# Designing a minibinder against a DUF4258 protein

The target, a DUF4258 domain-containing protein from Cyanophyceae: MNSAEKSALIVELAQLGIKHTPEKIVKIAKQADGKIVFLEEGNSDSGLQHILKEHSLEFADQGIKQNQIPDVIITALTEGKMIGYQGRKKTRIIYEVNFNGKTHYIALTVSDNGYIVGANPRTYP

The starting binder, 84 residues long: QTLEEILEEEKEIEEDLDDLFANPDEFDDESGYNLIKIVEKKLNKKLSLKQKIELLQEVLKAKNSGYNPQANMRKAVKRFVARQ

Folding the sequences together gives this model.
Amino acid sequence: MNSAEKSALIVELAQLGIKHTPEKIVKIAKQADGKIVFLEEGNSDSGLQHILKEHSLEFADQGIKQNQIPDVIITALTEGKMIGYQGRKKTRIIYEVNFNGKTHYIALTVSDNGYIVGANPRTYP
Amino acid sequence: QTLEEILEEEKEIEEDLDDLFANPDEFDDESGYNLIKIVEKKLNKKLSLKQKIELLQEVLKAKNSGYNPQANMRKAVKRFVARQ
């Protein structure tokens, strides 16, 4: 995604009244149904820094480098196939996604407004 | 309880908090009950009524603050746990 496409989506977030910190958005994309999903840099409690703190070693064990984690998350949400839920609450969706020529399973919690709350890789569906 | 089991339980707790705080406007009485259970599991002890009220009040206050309520609610839980 180029800078103009990113900026246009951030403008659309603002027009929809969705809370966000524009200068902290690492990745943003529109899903097929029109929902905008976005990953903020965040801190240890939410967003990319939270995901890195909790799961960077698990991603690395599957060959996903720390700087690729934002890309695999966005790829899962835009090109992945929903295959199930992680946990009992049906809020953390498991996506099957092809990334760098390998099949990966990424479990993602995304708020209704598109804020990406958390992500973890899985070794099985 | 092995080290691996402890680490896996901690990951499960963090994921439960992600899920619980994903949509702050949907945080209701059942969410509050689930939060108390998660925190009691993390502390490995029961909370008194006063502690339960304090926890819920801090999390609900954090829900309405700033542009990142999900982070603020989790931070409120961390502060509460650190004081126990």

Binder helix 1 lies across target helix residues H50, E54 and E58 and reaches Q86, T91, R92 and T109. The loop after it meets target S111 and D112, while binder helix 4 and its preceding loop face target D45, S46 and Y115.

All structures and binding outcomes here are computer predictions, not measurements. Each design makes one substitution in the reference, meaning the best binder so far.

## The rim of the interface

Problem: Would N23Q, in the loop after helix 1, make the binder better?

Solution: Probably not; it is predicted to be worse. Like asparagine, glutamine rests against target S111 and D112 and hydrogen-bonds to the D112 backbone. However, binder D19 loses its hydrogen bond to target T91, so the longer side chain may shift the neighboring helix.

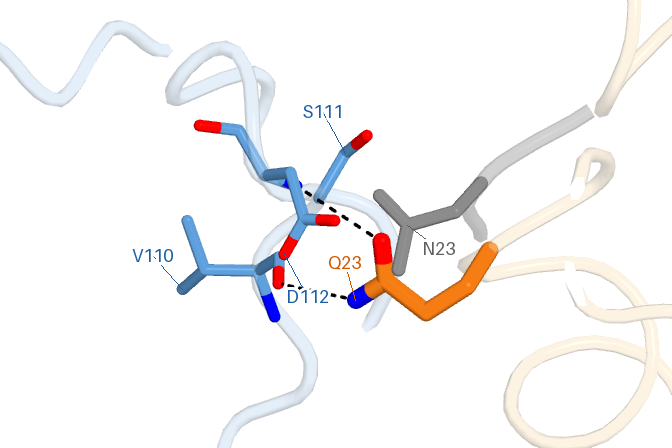
N23Q beside target S111 and D112, with the old side chain gray, the new one orange and target residues blue, as in every close-up. Throughout, dashed lines are the polar contacts of just the one model drawn; the discussion ignores those that don't recur across predictions.

Problem: I'm tempted to drop E15Q, in helix 1, from the panel. Would that mean missing a better binder?

Solution: No, it is predicted to bind about the same. Glutamine keeps glutamate's hydrogen bond to target Q86 and its contact with R92, and adds a bond to the Q86 backbone. The negative charge seems dispensable here.

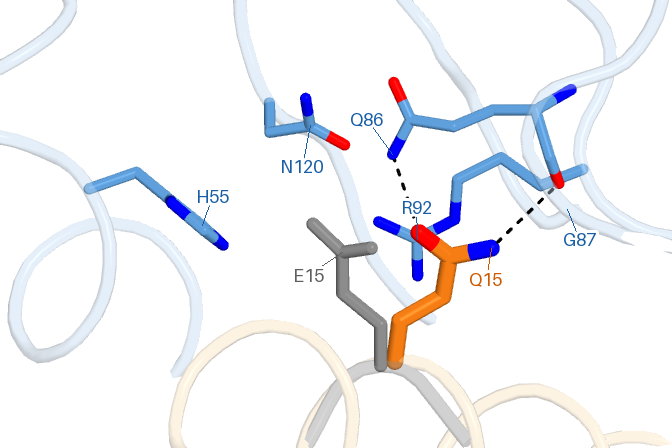
E15Q with target H55, Q86 and R92.

Problem: Rank K75E, in helix 4, against the reference: which binds the target more strongly?

Solution: The reference is predicted to bind more strongly. Lysine only grazes target D45, but glutamate puts a like charge beside it. Binder R74 loses its hold on the D45 backbone and on target H50, although binder K78 gains a hydrogen bond to target S44. Repulsion probably unsettles this helix.

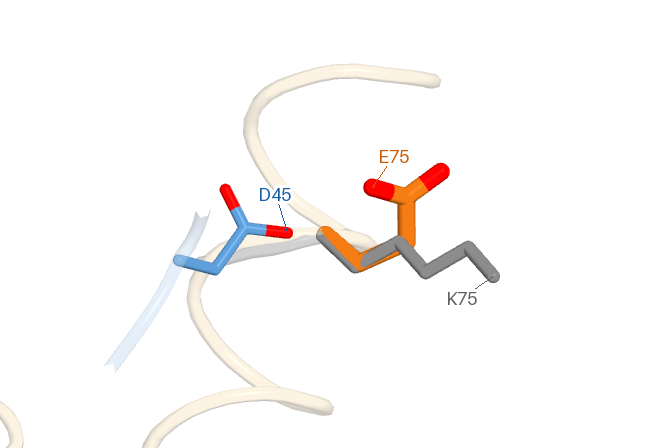
K75E beside target D45.

Problem: Describe the binding consequence of E14F, in helix 1.

Solution: Decline, as modelled. Glutamate lies against target E54 despite their shared charge. Phenylalanine removes that apparent conflict, yet the design has no reliable bound position, leaving no contacts to explain the result.

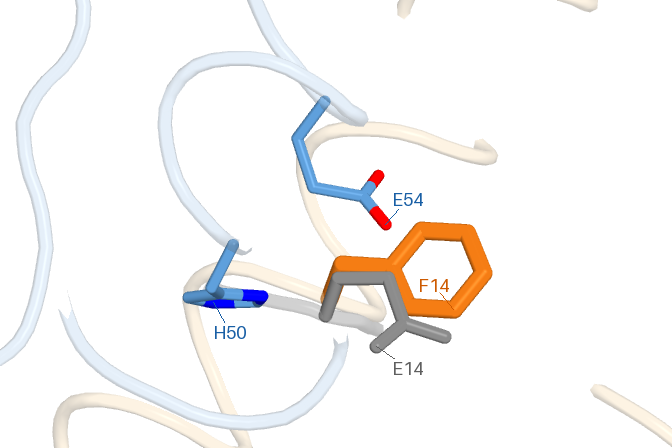
E14F with target H50 and E54.

## Around target D45, T91 and Y115

Problem: Categorise A71N, in helix 4: affinity-enhancing, affinity-reducing or affinity-neutral.

Solution: Strongly affinity-reducing, by prediction. Alanine's methyl group sits against target D45. With asparagine, the binder's placement becomes uncertain. A plausible reading is that the helix comes too close to this target loop to admit a larger side chain.

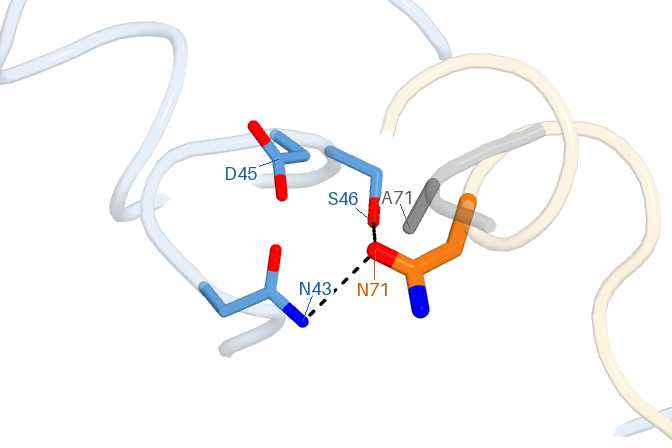
A71N with target N43, D45 and S46.

Problem: For D19T, in helix 1, indicate the direction of any change in binding.

Solution: Steeply downward, in the prediction. Aspartate hydrogen-bonds to target T91 and T109, near the positive R92. The threonine design has no dependable docked arrangement. Its hydroxyl can form hydrogen bonds, but it lacks the negative charge that probably suits this patch.

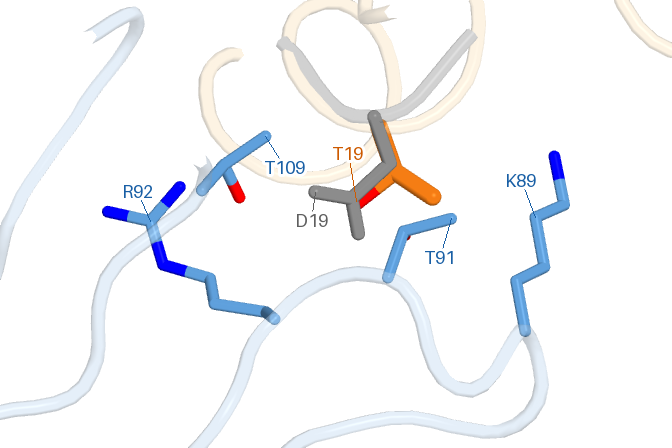
D19T, laid onto the earlier design's pose, with target T91, R92 and T109.

Problem: Would Q70Y, in helix 4, make the binder better?

Solution: Probably, yes; predicted binding improves. Glutamine touches only target Y115. Tyrosine nestles against S111, Y115 and V117 and hydrogen-bonds to S111 and N113, so a ring with a polar tip seems well matched to this partly hydrophobic surface. Elsewhere, binder E15, N23 and R74 gain contacts with target H55, S111 and H50 respectively, while binder D19 loses its bond to T91. Q70Y joins the reference.

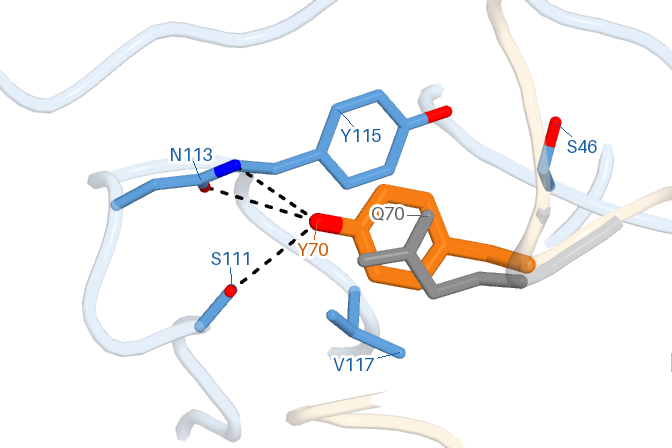
Q70Y with target S111, N113, Y115 and V117.

Problem: I'm tempted to leave out D19E, in helix 1. Would I miss a better binder?

Solution: No, computed binding is about the same. In the reference, aspartate now forms a salt bridge with target R92 and a hydrogen bond with T109. Glutamate trades these for a hydrogen bond to T91, and binder A22 and N23 lose their bonds to target S111. Keeping the charge may matter more than the exact partners. D19 stays.

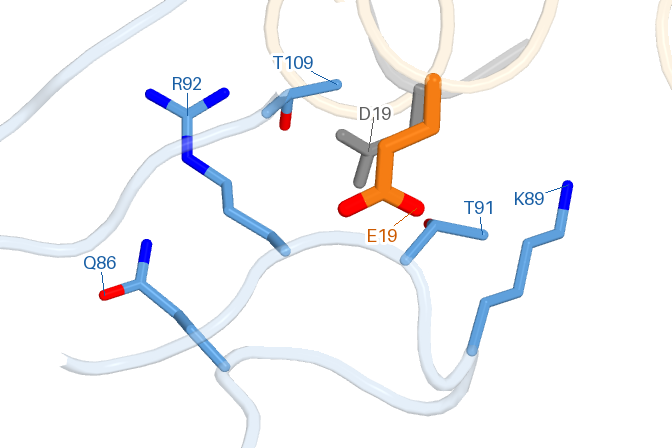
D19E with target T91, R92 and T109.

Problem: Rank N68G, in the loop before helix 4, against the reference.

Solution: The reference is predicted to bind far more strongly. Asparagine hydrogen-bonds to target S46, whereas glycine makes no lasting contact. Binder A22 and N23 also let go of target S111, and new bonds elsewhere to T91 and S44 do not appear to compensate. Glycine probably removes an anchor and loosens the loop.

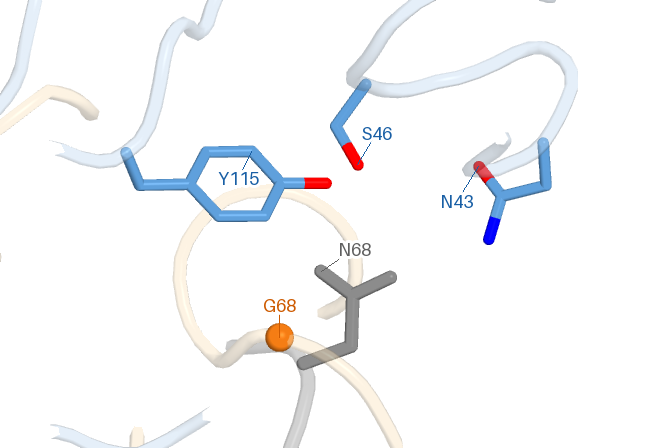
N68G with target N43, S46 and Y115.

## Binder helices 1 and 2

Problem: What does N34D, in helix 2, do to binding?

Solution: Improvement, as predicted. Asparagine merely brushes target R88 and K89. Aspartate has nearly the same shape but carries a negative charge, and it forms a salt bridge with K89. With no other contacts changing, that pairing is the likely source of the gain. N34D is carried forward alongside Q70Y.

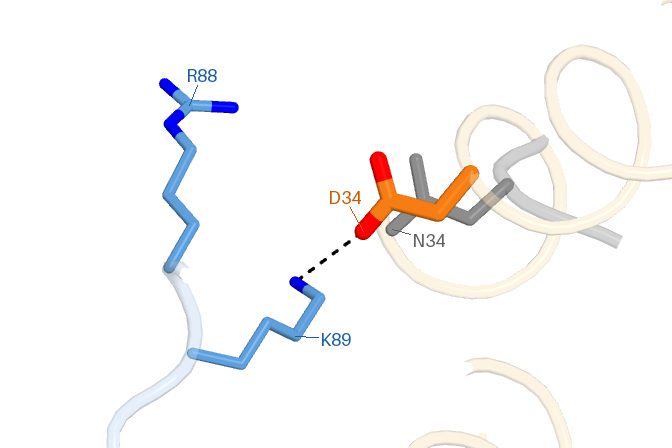
N34D with target R88 and K89.

Problem: Is E14M, in helix 1, affinity-enhancing, affinity-reducing or affinity-neutral?

Solution: It is computed to be strongly affinity-reducing. Methionine still lies against target E54, without glutamate's like charge, but binder A22 and N23 lose their hydrogen bonds to target S111. As with phenylalanine, a nonpolar replacement does not help, and the local contacts do not show why.

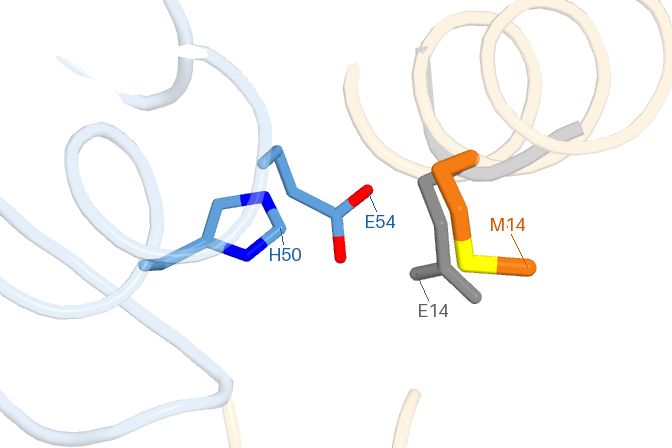
E14M with target H50 and E54.

Problem: For E15I, in helix 1, which way does binding move, if at all?

Solution: Upward: predicted binding improves. Glutamate hydrogen-bonds to target H55 and Q86 and touches R92 and N120. Isoleucine simply presses against H55 and R92, and binder D19 gains contact with target T91. Hydrogen bonds to target S111 and K19 also disappear.

Since glutamine made little difference, losing the charge is unlikely to be the whole reason. A hydrophobic side chain may fit better against the histidine ring and the arginine's carbon chain, and it costs less to strip of water. E15I enters the reference.

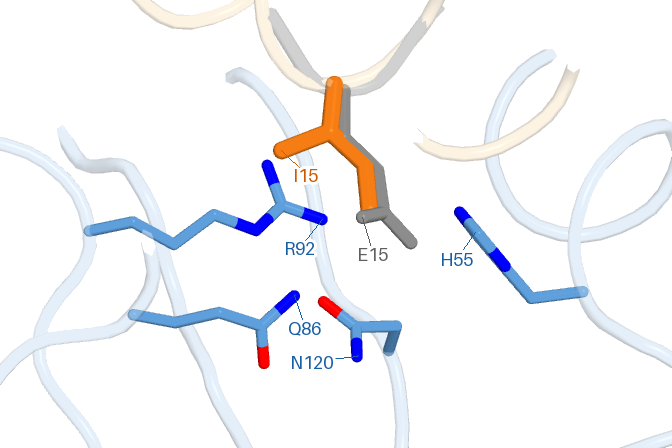
E15I with target H55, Q86, R92 and N120.

Problem: Would D19R, in helix 1, make a better binder?

Solution: Probably not; the prediction is worse. Arginine gives up aspartate's salt bridge with target R92 and hydrogen bond to T109, and lands near the positive R88 and K89. Contacts shift along the helix, with binder D18 losing its bond to target H50. Together with the threonine and glutamate designs, this suggests that position 19 needs an acid.

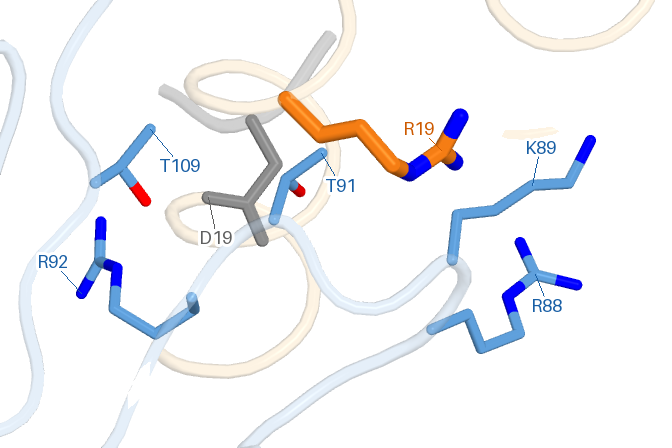
D19R with target R88, K89, T91 and R92.

## Binder helices 1 and 4 and their adjoining loops

Problem: I'm tempted to skip A22G, at the end of helix 1. Would that mean missing a better binder?

Solution: No, skip it; predicted binding falls sharply. Alanine only lightly touches target T109, S111 and V117. Glycine loses the T109 contact, and binder D19 comes away from target T91. These changes seem small for such a drop, so glycine's tendency to destabilize helices may contribute.

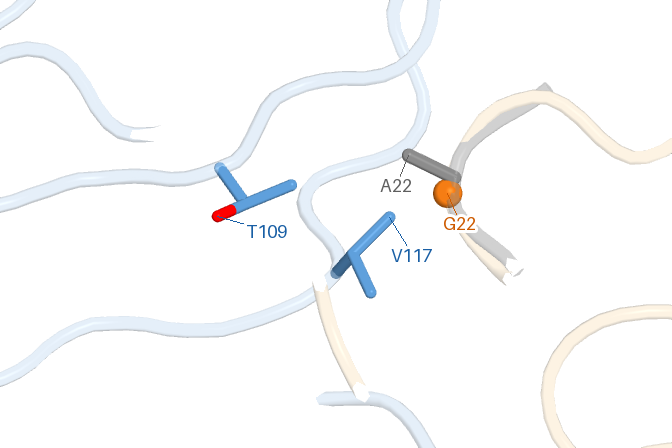
A22G with target T109 and V117.

Problem: Which binds more strongly, the reference or N23D, in the loop after helix 1?

Solution: The reference, by a wide predicted margin. Aspartate keeps asparagine's hydrogen bond to the target D112 backbone and adds one to S111. It also sets a negative charge beside D112, which binder E26 already approaches. Repulsion probably outweighs the extra bond.

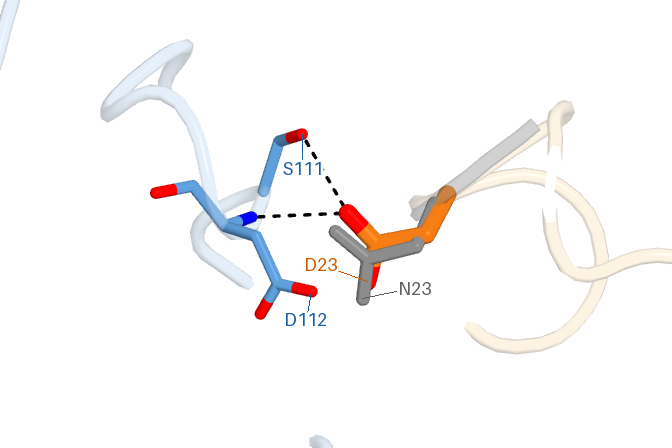
N23D with target S111 and D112.

Problem: Sum up the effect of E14K, in helix 1, on binding.

Solution: Decline, and a large one as modelled. Lysine turns the like-charge pairing with target E54 into a salt bridge, while binder D19 loses close contact with target R92. The contacts do not account for the size of the drop. Every replacement tried here fares worse, so glutamate may serve the binder's own helix, perhaps by pairing with binder K11.

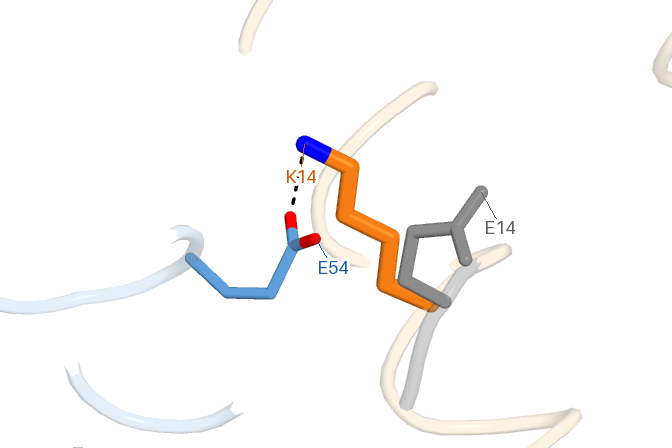
E14K beside target E54.

Problem: Categorise A22N, at the end of helix 1, by its effect on affinity.

Solution: Strongly affinity-reducing, in the prediction. Alanine sits lightly against target T109, S111 and V117, but with asparagine no trustworthy complex emerges. Asparagine is bulkier and, like glycine, less suited to a helix. Alanine probably offers both the fit and the backbone support needed here.

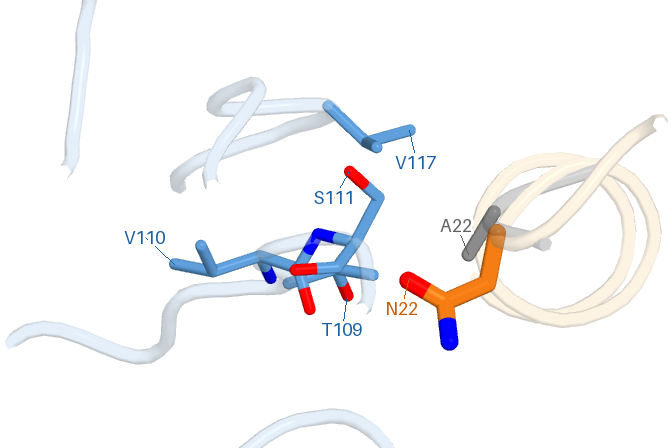
A22N with target T109, S111 and V117.

Problem: For A71V, in helix 4, indicate the direction of any change in binding.

Solution: Downward: predicted binding deteriorates greatly. Valine contacts target S46 instead of alanine's partner, D45. Binder N68 loses its hydrogen bond to S46, and binder Y70 detaches from target S111. Since polar asparagine and nonpolar valine both fare badly, size is the likely problem.

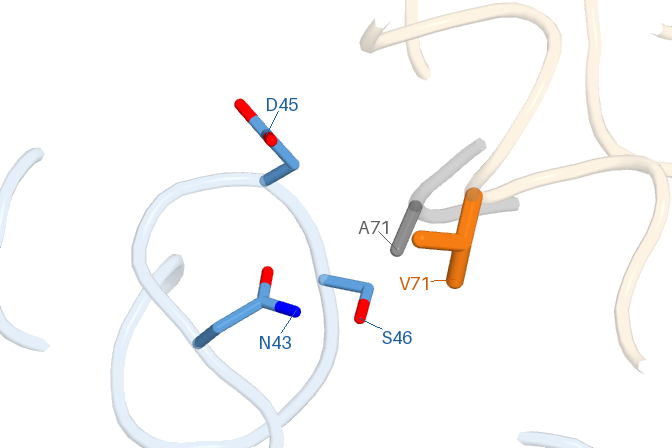
A71V with target N43, D45 and S46.

Problem: Would N68K, in the loop before helix 4, make the binder better?

Solution: Probably not; it is predicted to be worse. Lysine exchanges the hydrogen bond to target S46 for a salt bridge with E40. Despite some new contacts along helix 1, binder Y70 loses target S111 and binder D19 loses its salt bridge with R92. As with glycine, giving up the S46 anchor appears to disturb the wider interface.

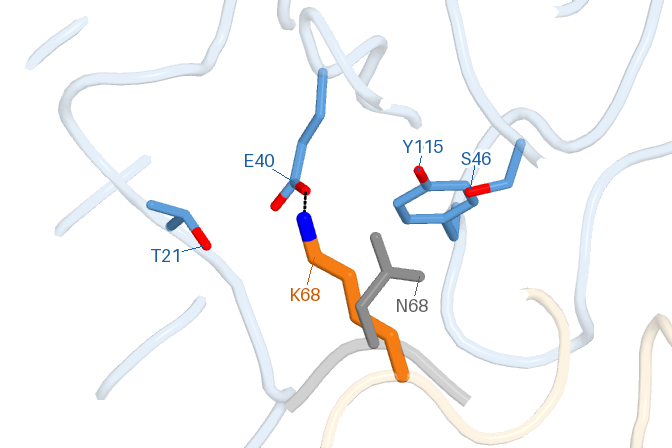
N68K with target E40, S46 and Y115.

## The assembled interface

The best design combines Q70Y, N34D and E15I. It is predicted to bind far better than the starting binder, and its interface is modelled with confidence.

Its sequence: QTLEEILEEEKEIEIDLDDLFANPDEFDDESGYDLIKIVEKKLNKKLSLKQKIELLQEVLKAKNSGYNPYANMRKAVKRFVARQ

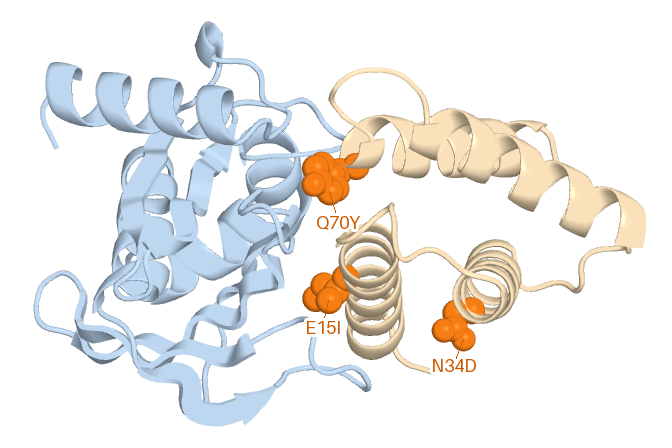
The final complex, with the target pale blue, the binder pale orange and side chains that differ from the start as orange spheres.

The predictions favor tyrosine at binder position 70, against target S111, Y115 and V117, and hydrophobic isoleucine at 15, against target H55 and R92. They favor acids facing the target's positive patch: aspartate at 34 for K89, and aspartate or glutamate at 19 near T91 and R92. Binder K11, D18, R74 and K78 also contact the target, though none was varied.

Elsewhere they favor small, closely fitting residues: alanine at binder positions 22 and 71, and asparagine at 23 and 68 to hydrogen-bond with the target's D112 backbone and S46. They also favor keeping binder E14, despite its like-charged neighbor on the target.

They disfavor new negative charge at 23 or 75, beside target D112 and D45, positive charge at 19, added bulk at 22 or 71, and glycine at 22 or 68. A new salt bridge is no guarantee of better predicted binding, and the favorable one here arises without disturbing the surrounding contacts.